The starting design is a 94-residue minibinder of helices and β-strands, directed at a DUF2769 domain-containing protein from Bacteria candidate phyla. It has no reliably modelled position on that target. All structures and binding changes described here are computational predictions, not experimental observations.

Target sequence: MNATDKDSLKTDAQLKKCLCKKCKSFSDCEEVGGYCISTISGSRCITEEKECLCRKCRVHKENNYRFQYYCIKNSEEQQSEMG

Starting binder sequence: SLPPEVRAVRIIERVIASGSPAEIDAVIARLRREYPNVEIVRRGNAVAVIGKGRIFVIARKNGRIRSNQQREPLPEAERERALEKHFRWVLRHQ

Backbone model:
């Protein structure tokens, strides 16, 4: 299994736990959510932050992520490294 | 409907995932014709799409896709530095 296949499987597993589609900030523009995930990163469509569910999200909790917003910014990895 | 820079970046994401260098060049040439107000910059295996205060950078390296974006408005004098920073980041972790 190559690296791209492993990244896709991990991403799919995380998306099953993701709350982004239930968030008031979410826009339906053919995105699947998961904006904190490195292989996805922030939204191409969402332009303003509203109520955010990231603190309640299993993906956020299980990975010990630290930032409050991802959809209007970038993934956890990008925000951590480009500081 | 989606802004032109978002439509362009989605097309770039698809071609970067599995396309040859020549296929990526051809798609970029088409996008430059179709979306003349969107700036597209290629640096090796990374492509930046720039429009209406947004910068999207997408790269493929060692079979992996990385992307980032800059949404905060920047003075024109800072845009080249910001673009360089985004390119460096997407290409750094090989």
């Amino acid at each position: 299994m190559n690296a791209t296949d492993k990244d896709s499987l991990k991403t799919d597993a995380q998306l099953k736990k993701c709350l982004c589609k239930k968030c008031k900030s979410f826009s339906d523009c053919e995105e699947v959510g998961g904006y904190c995930i490195s292989t996805i990163s922030g939204s191409r469509c969402i332009t303003e932050e509203k109520e955010c569910l990231c603190r309640k999200c299993r993906v956020h909790k299980e990975n010990n992520y630290r930032f409050q917003y991802y959809c209007i910014k970038n993934s956890e990895e990008q925000q951590s490294e480009m500081g | 409907s989606l802004p032109p820079e978002v439509r362009a970046v989605r097309i770039i994401e698809r071609v970067i995932a599995s396309g040859s260098p020549a296929e990526i060049d051809a798609v970029i040439a088409r996008l430059r014709r179709e979306y003349p107000n969107v700036e597209i910059v290629r640096r090796g295996n990374a492509v930046a799409v720039i429009g209406k205060g947004r910068i999207f950078v997408i790269a493929r390296k060692n079979g992996r896709i990385r992307s980032n974006q800059q949404r905060e408005p920047l003075p024109e004098a800072e845009r080249e530095r910001a673009l360089e920073k985004h390119f460096r980041w997407v290409l750094r972790h090989q």

Each round makes substitutions in the best design so far, and they are carried forward only where stated.

## Round 1

Relative to the starting design, R10W in helix 1 with W89F in helix 3 is predicted to disfavor complex formation. The pair removes a positive charge and shrinks an aromatic ring, but neither design docks reliably, so contacts offer no explanation.

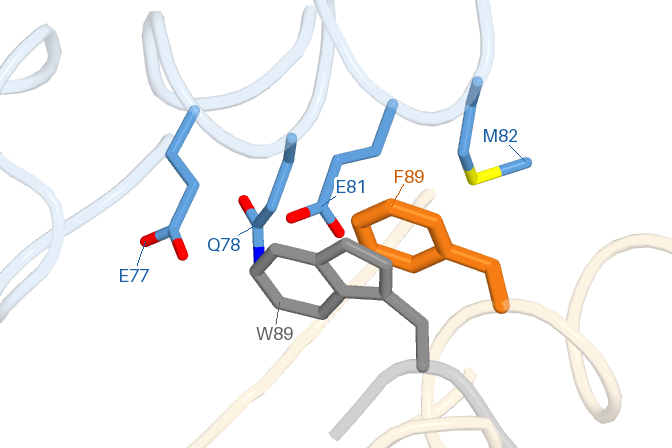
W89F near target Glu77, Gln78, Glu81 and Met82, with old side chains gray, new ones orange and target residues blue. In every panel, a dashed line is a polar contact in that particular model; a bond that most other predictions lack is treated as absent in the text.

## Round 2

The F56Y/K85E variant's computed affinity stays about level with that of the starting design. A hydroxyl added on strand 3 and a charge reversed on helix 3 leave the binder's placement unresolved.

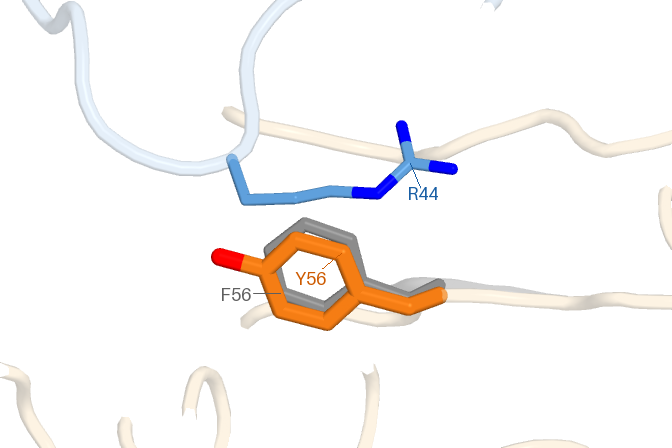
F56Y beside target Arg44.

## Round 3

What S67T and N68S produce in the model is much tighter binding, and both are carried forward. The binder now has a defined position, with both residues on strand 4 meeting the target. Thr67 packs against target Arg44 and forms a backbone hydrogen bond to Ser41, while Ser68 hydrogen-bonds to target Gln78. Threonine's preference for strands may help, although the two effects cannot be separated.

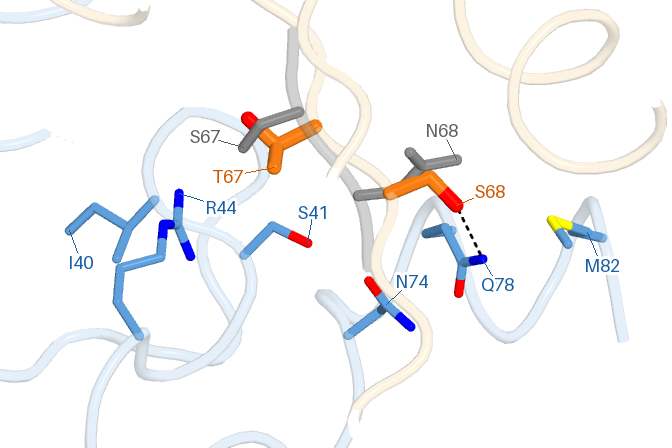
S67T and N68S with target Ser41, Arg44 and Gln78.

## Round 4

Against the best design so far, Q69E with K85A strongly disfavors the modelled complex, which no longer has a dependable arrangement. Binder Gln69, on strand 4, had hydrogen-bonded to the backbone of target Ser41, and binder Lys85 had rested against target Met82. Glutamate cannot donate a hydrogen bond as the amide can, and alanine has little reach, so either may contribute.

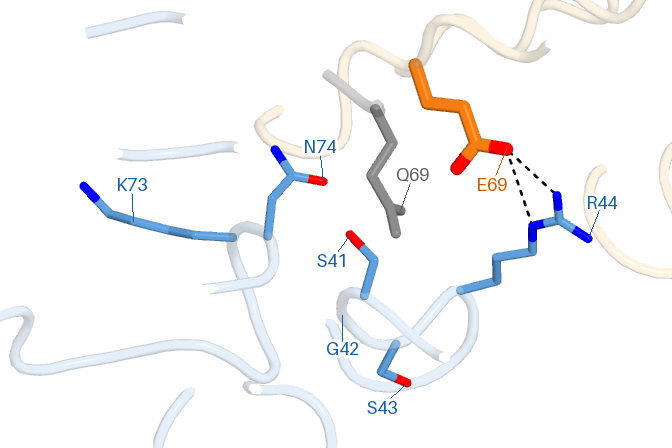
Q69E near target Ser41, Gly42, Ser43 and Asn74.

## Round 5

The S68G/R71F variant's predicted affinity sinks below that of the best design so far. Arg71, in a binder loop, had hydrogen-bonded to the backbone of target Ser43, Ile46 and Ile72. Phenylalanine packs against target Gly42, Ile72 and Lys73 but has no donor to offer. Gly68 gives up the bond to target Gln78, and salt bridges to target Glu77 and Glu81 also disappear.

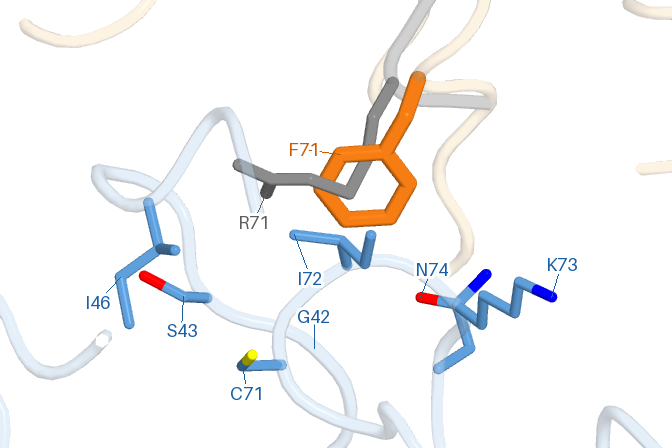
R71F among target Gly42, Ser43, Ile46, Ile72 and Lys73.

## Round 6

Q69Y and H86Y are expected to produce much weaker binding, and the model cannot place this variant with confidence. Tyrosine may be too bulky and rigid to reach the target backbone as Gln69 does. However, the change to binder His86, which had packed on target Met82 from helix 3, could also matter.

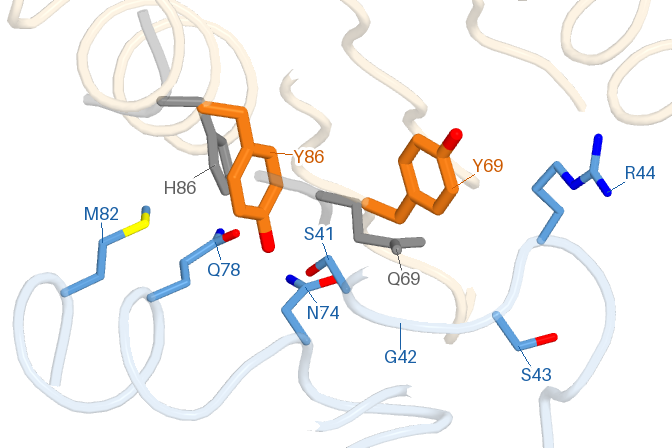
Q69Y and H86Y with target Ser41, Asn74 and Met82.

## Round 7

Relative to the best design so far, R71K with K85Y appears in the model to disfavor complex formation. Lys71 still donates to the target backbone, at Ser43, Ile46 and Cys71, and Tyr85 adds a hydrogen bond to target Gln78 while staying against Met82. The cost may lie elsewhere, since binder Arg10, Arg64 and Arg66 lose salt bridges to target Glu31, Glu77 and Glu81, respectively.

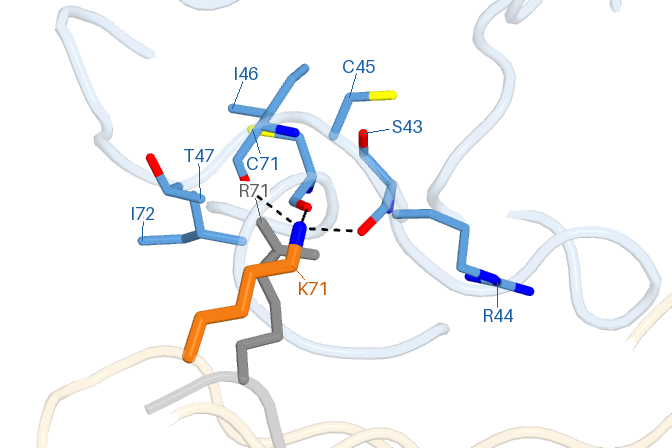
R71K with target Ser43, Ile46, Cys71 and Ile72.

## Round 8

The I65M/R71L variant's computed affinity falls far below that of the best design so far, and its docking becomes uncertain. Ile65, on strand 4, had only grazed target Ser38 and Thr39. Leucine's inability to replace the hydrogen bonds of Arg71 is therefore a plausible cause, though it is not tested alone.

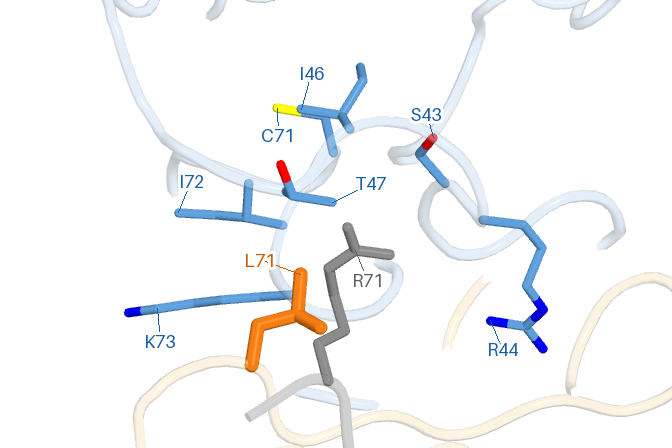
R71L near target Ser43, Ile46 and Ile72.

## Round 9

What V9I and K85R yield is tighter predicted binding, and both are retained. Each keeps its partner, with Ile9 on helix 1 against target Arg44 and Arg85 against target Met82. The larger side chains may fit these surfaces more fully. Binder Arg54 gains a hydrogen bond to the backbone of target Ser43, but salt bridges to target Glu31 and Glu77 are lost, so contacts explain the gain only partly.

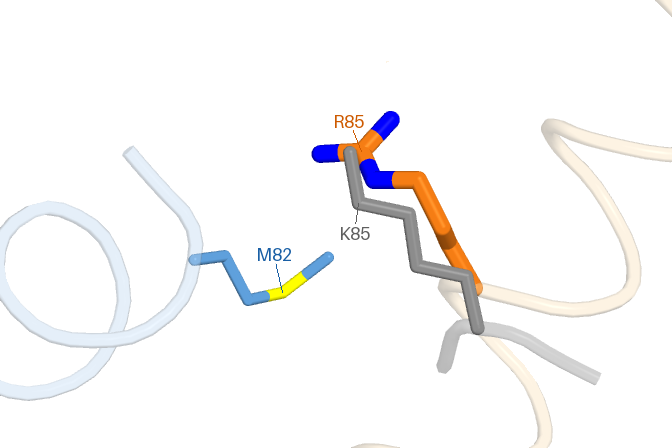
K85R beside target Met82.

## Round 10

Compared with the best design so far, R54I with R71Q is predicted to disfavor the complex strongly. On strand 3, Ile54 packs against target Arg44 but cannot make arginine's hydrogen bonds to the backbone of Ser43 and Arg44. Gln71 keeps the bond to target Ile46 while losing the bond to Ile72 and the packing on Thr47 and Ile72. Together these changes probably leave the target's loops poorly held.

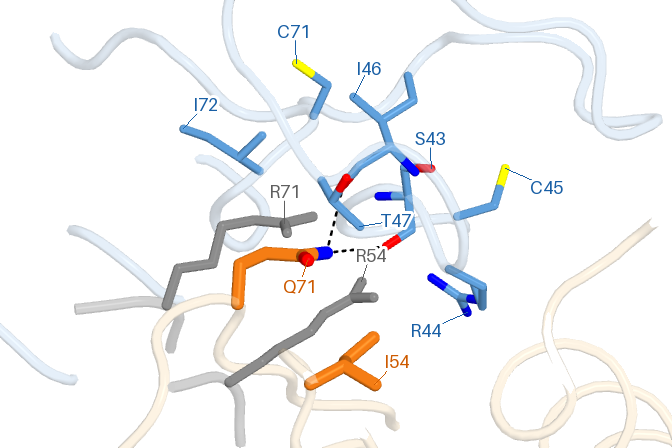
R54I and R71Q with target Ser43, Arg44, Ile46, Thr47 and Ile72.

## Round 11

The F56W/Q69A variant's modelled affinity drops well below that of the best design so far. Trp56 packs on target Arg44 as phenylalanine did. Ala69 keeps its main-chain bond to target Asn74 but loses glutamine's bonds to the backbone of Ser43 and Lys73. The binder also shifts, perhaps because of the missing anchor or the larger ring.

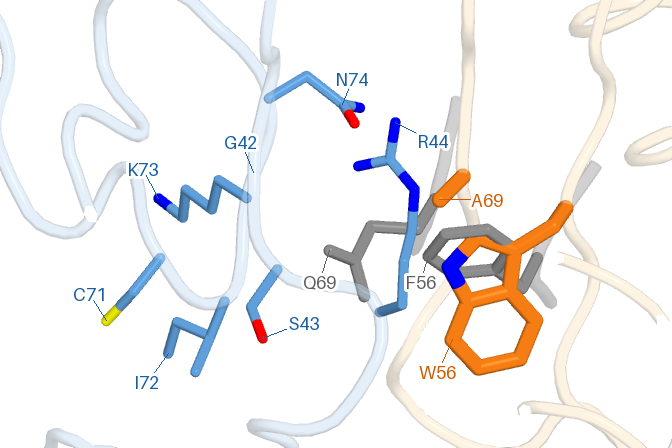
F56W and Q69A with target Ser43, Arg44, Lys73 and Asn74.

## Round 12

I65V and Q69Y give much weaker computed binding, with no trustworthy placement. Ile65 had made only marginal contact with target Arg44, so suspicion falls mainly on Tyr69, which this variant shares with that of round 6.

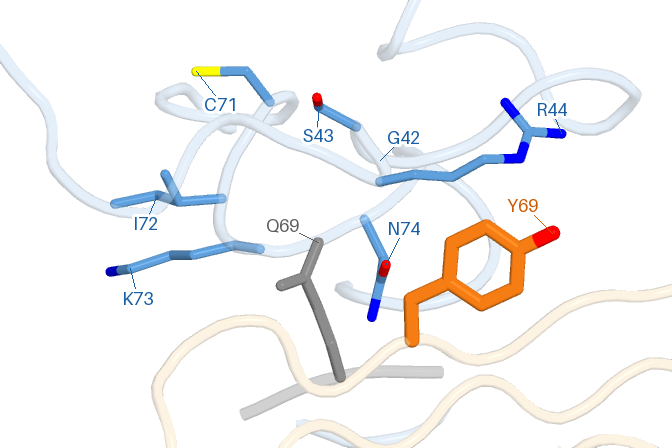
Q69Y near target Ser43, Arg44, Lys73 and Asn74.

## Round 13

Relative to the best design so far, S68W with Q69Y strongly disfavors predicted complex formation. Trp68 trades the hydrogen bond to target Gln78 for packing on Gln78 and Met82. Tyr69 lies against target Arg44 and makes neither of glutamine's bonds to Ser43 and Lys73, while binder Arg54 and Arg71 also lose bonds to the target backbone. Aromatic packing seems a poor exchange for these polar contacts.

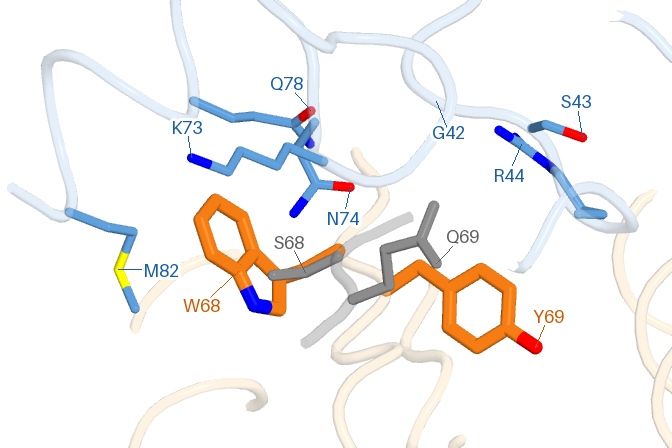
S68W and Q69Y with target Arg44, Asn74, Gln78 and Met82.

## Round 14

The Q69K/R71N variant's expected affinity rises above that of the best design so far, and both substitutions are kept. Lys69 packs on target Gly42, Ile72 and Lys73 and hydrogen-bonds to the backbone of Ser43, Ile46 and Cys71. This is the site Lys71 reached in round 7, and its carbonyls presumably suit an ammonium group. The shorter Asn71 bonds to the backbone of target Thr47, packs on Thr47 and Ile72, and may leave room for the lysine. Binder Arg54 loses its bonds to the target backbone, while Arg66 gains a salt bridge to target Glu81.

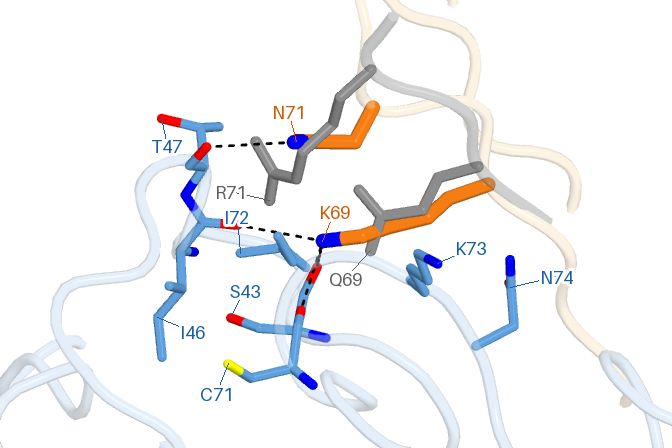
Q69K and R71N with target Ser43, Ile46, Thr47, Cys71 and Ile72.

## Round 15

What F56H and R92M produce in the model is much weaker binding. His56 still packs on target Arg44, but Met92, in a binder loop, cannot keep arginine's salt bridge to target Glu81. Binder Lys69 also loses its bonds to target Ser43 and Ile46, suggesting that the disturbance spreads beyond the substituted positions.

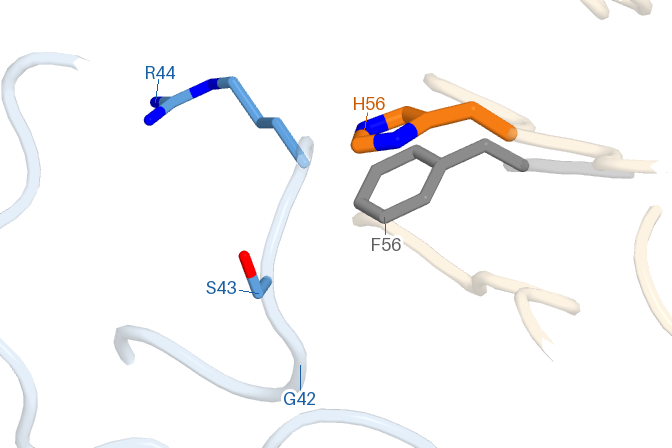
F56H beside target Gly42, Ser43 and Arg44.

## Round 16

Against the best design so far, K69S with R85L is predicted to disfavor complex formation sharply. Ser69 bonds only to target Asn74 and seems too short to reach the carbonyls that lysine engaged. Leu85 scarcely meets target Met82, and binder His86 loses its packing there too.

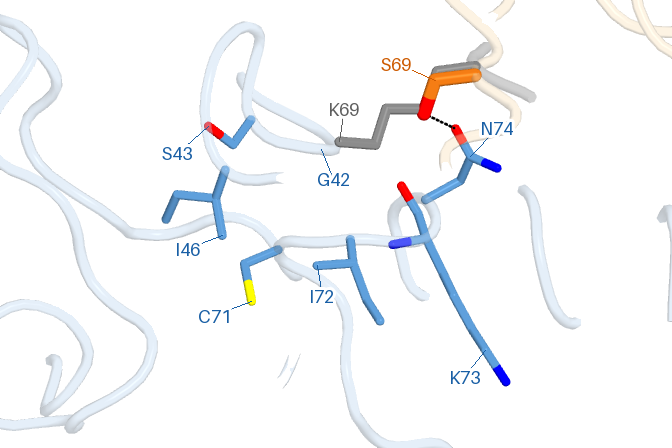
K69S near target Ser43, Ile46, Cys71 and Asn74.

## The final design and the target's preferences

The best design overall is that of round 14, carrying V9I, S67T, N68S, Q69K, R71N and K85R. It has a confidently modelled interface and is predicted to bind far better than the starting design.

Final binder sequence: SLPPEVRAIRIIERVIASGSPAEIDAVIARLRREYPNVEIVRRGNAVAVIGKGRIFVIARKNGRIRTSKQNEPLPEAERERALERHFRWVLRHQ

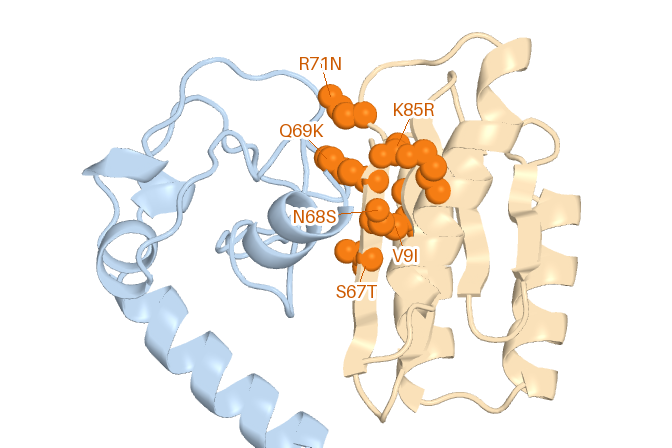
The final complex, with the target pale blue, the binder pale orange and side chains that differ from the start as orange spheres.

The predictions favor a binder that donates hydrogen bonds to the exposed backbone of the target's loops. A long, flexible donor at position 69 suits the site formed by target Ser43, Ile46 and Cys71, with the best result coming from Lys69 paired with Asn71. Next to it, the favored strand carries Thr67 and a small, polar Ser68 facing target Gln78.

Two flanking patches complete the modelled interface. Binder Val6, Ile9 and Phe56 pack around target Arg44, which also pairs with binder Glu13. Binder Arg85, His86 and Trp89 cover target Met82. Around these patches, binder arginines meet target acids: Arg10 with Glu30, Arg64 with Asp7, and both Arg66 and Arg92 with Glu81.

The predictions argue against acidic, aromatic or short side chains at position 69, hydrophobic ones at 71, glycine or tryptophan at 68, and removal of Arg54 or Arg92. Because every substitution was tested in a pair, these single-position preferences remain inferences.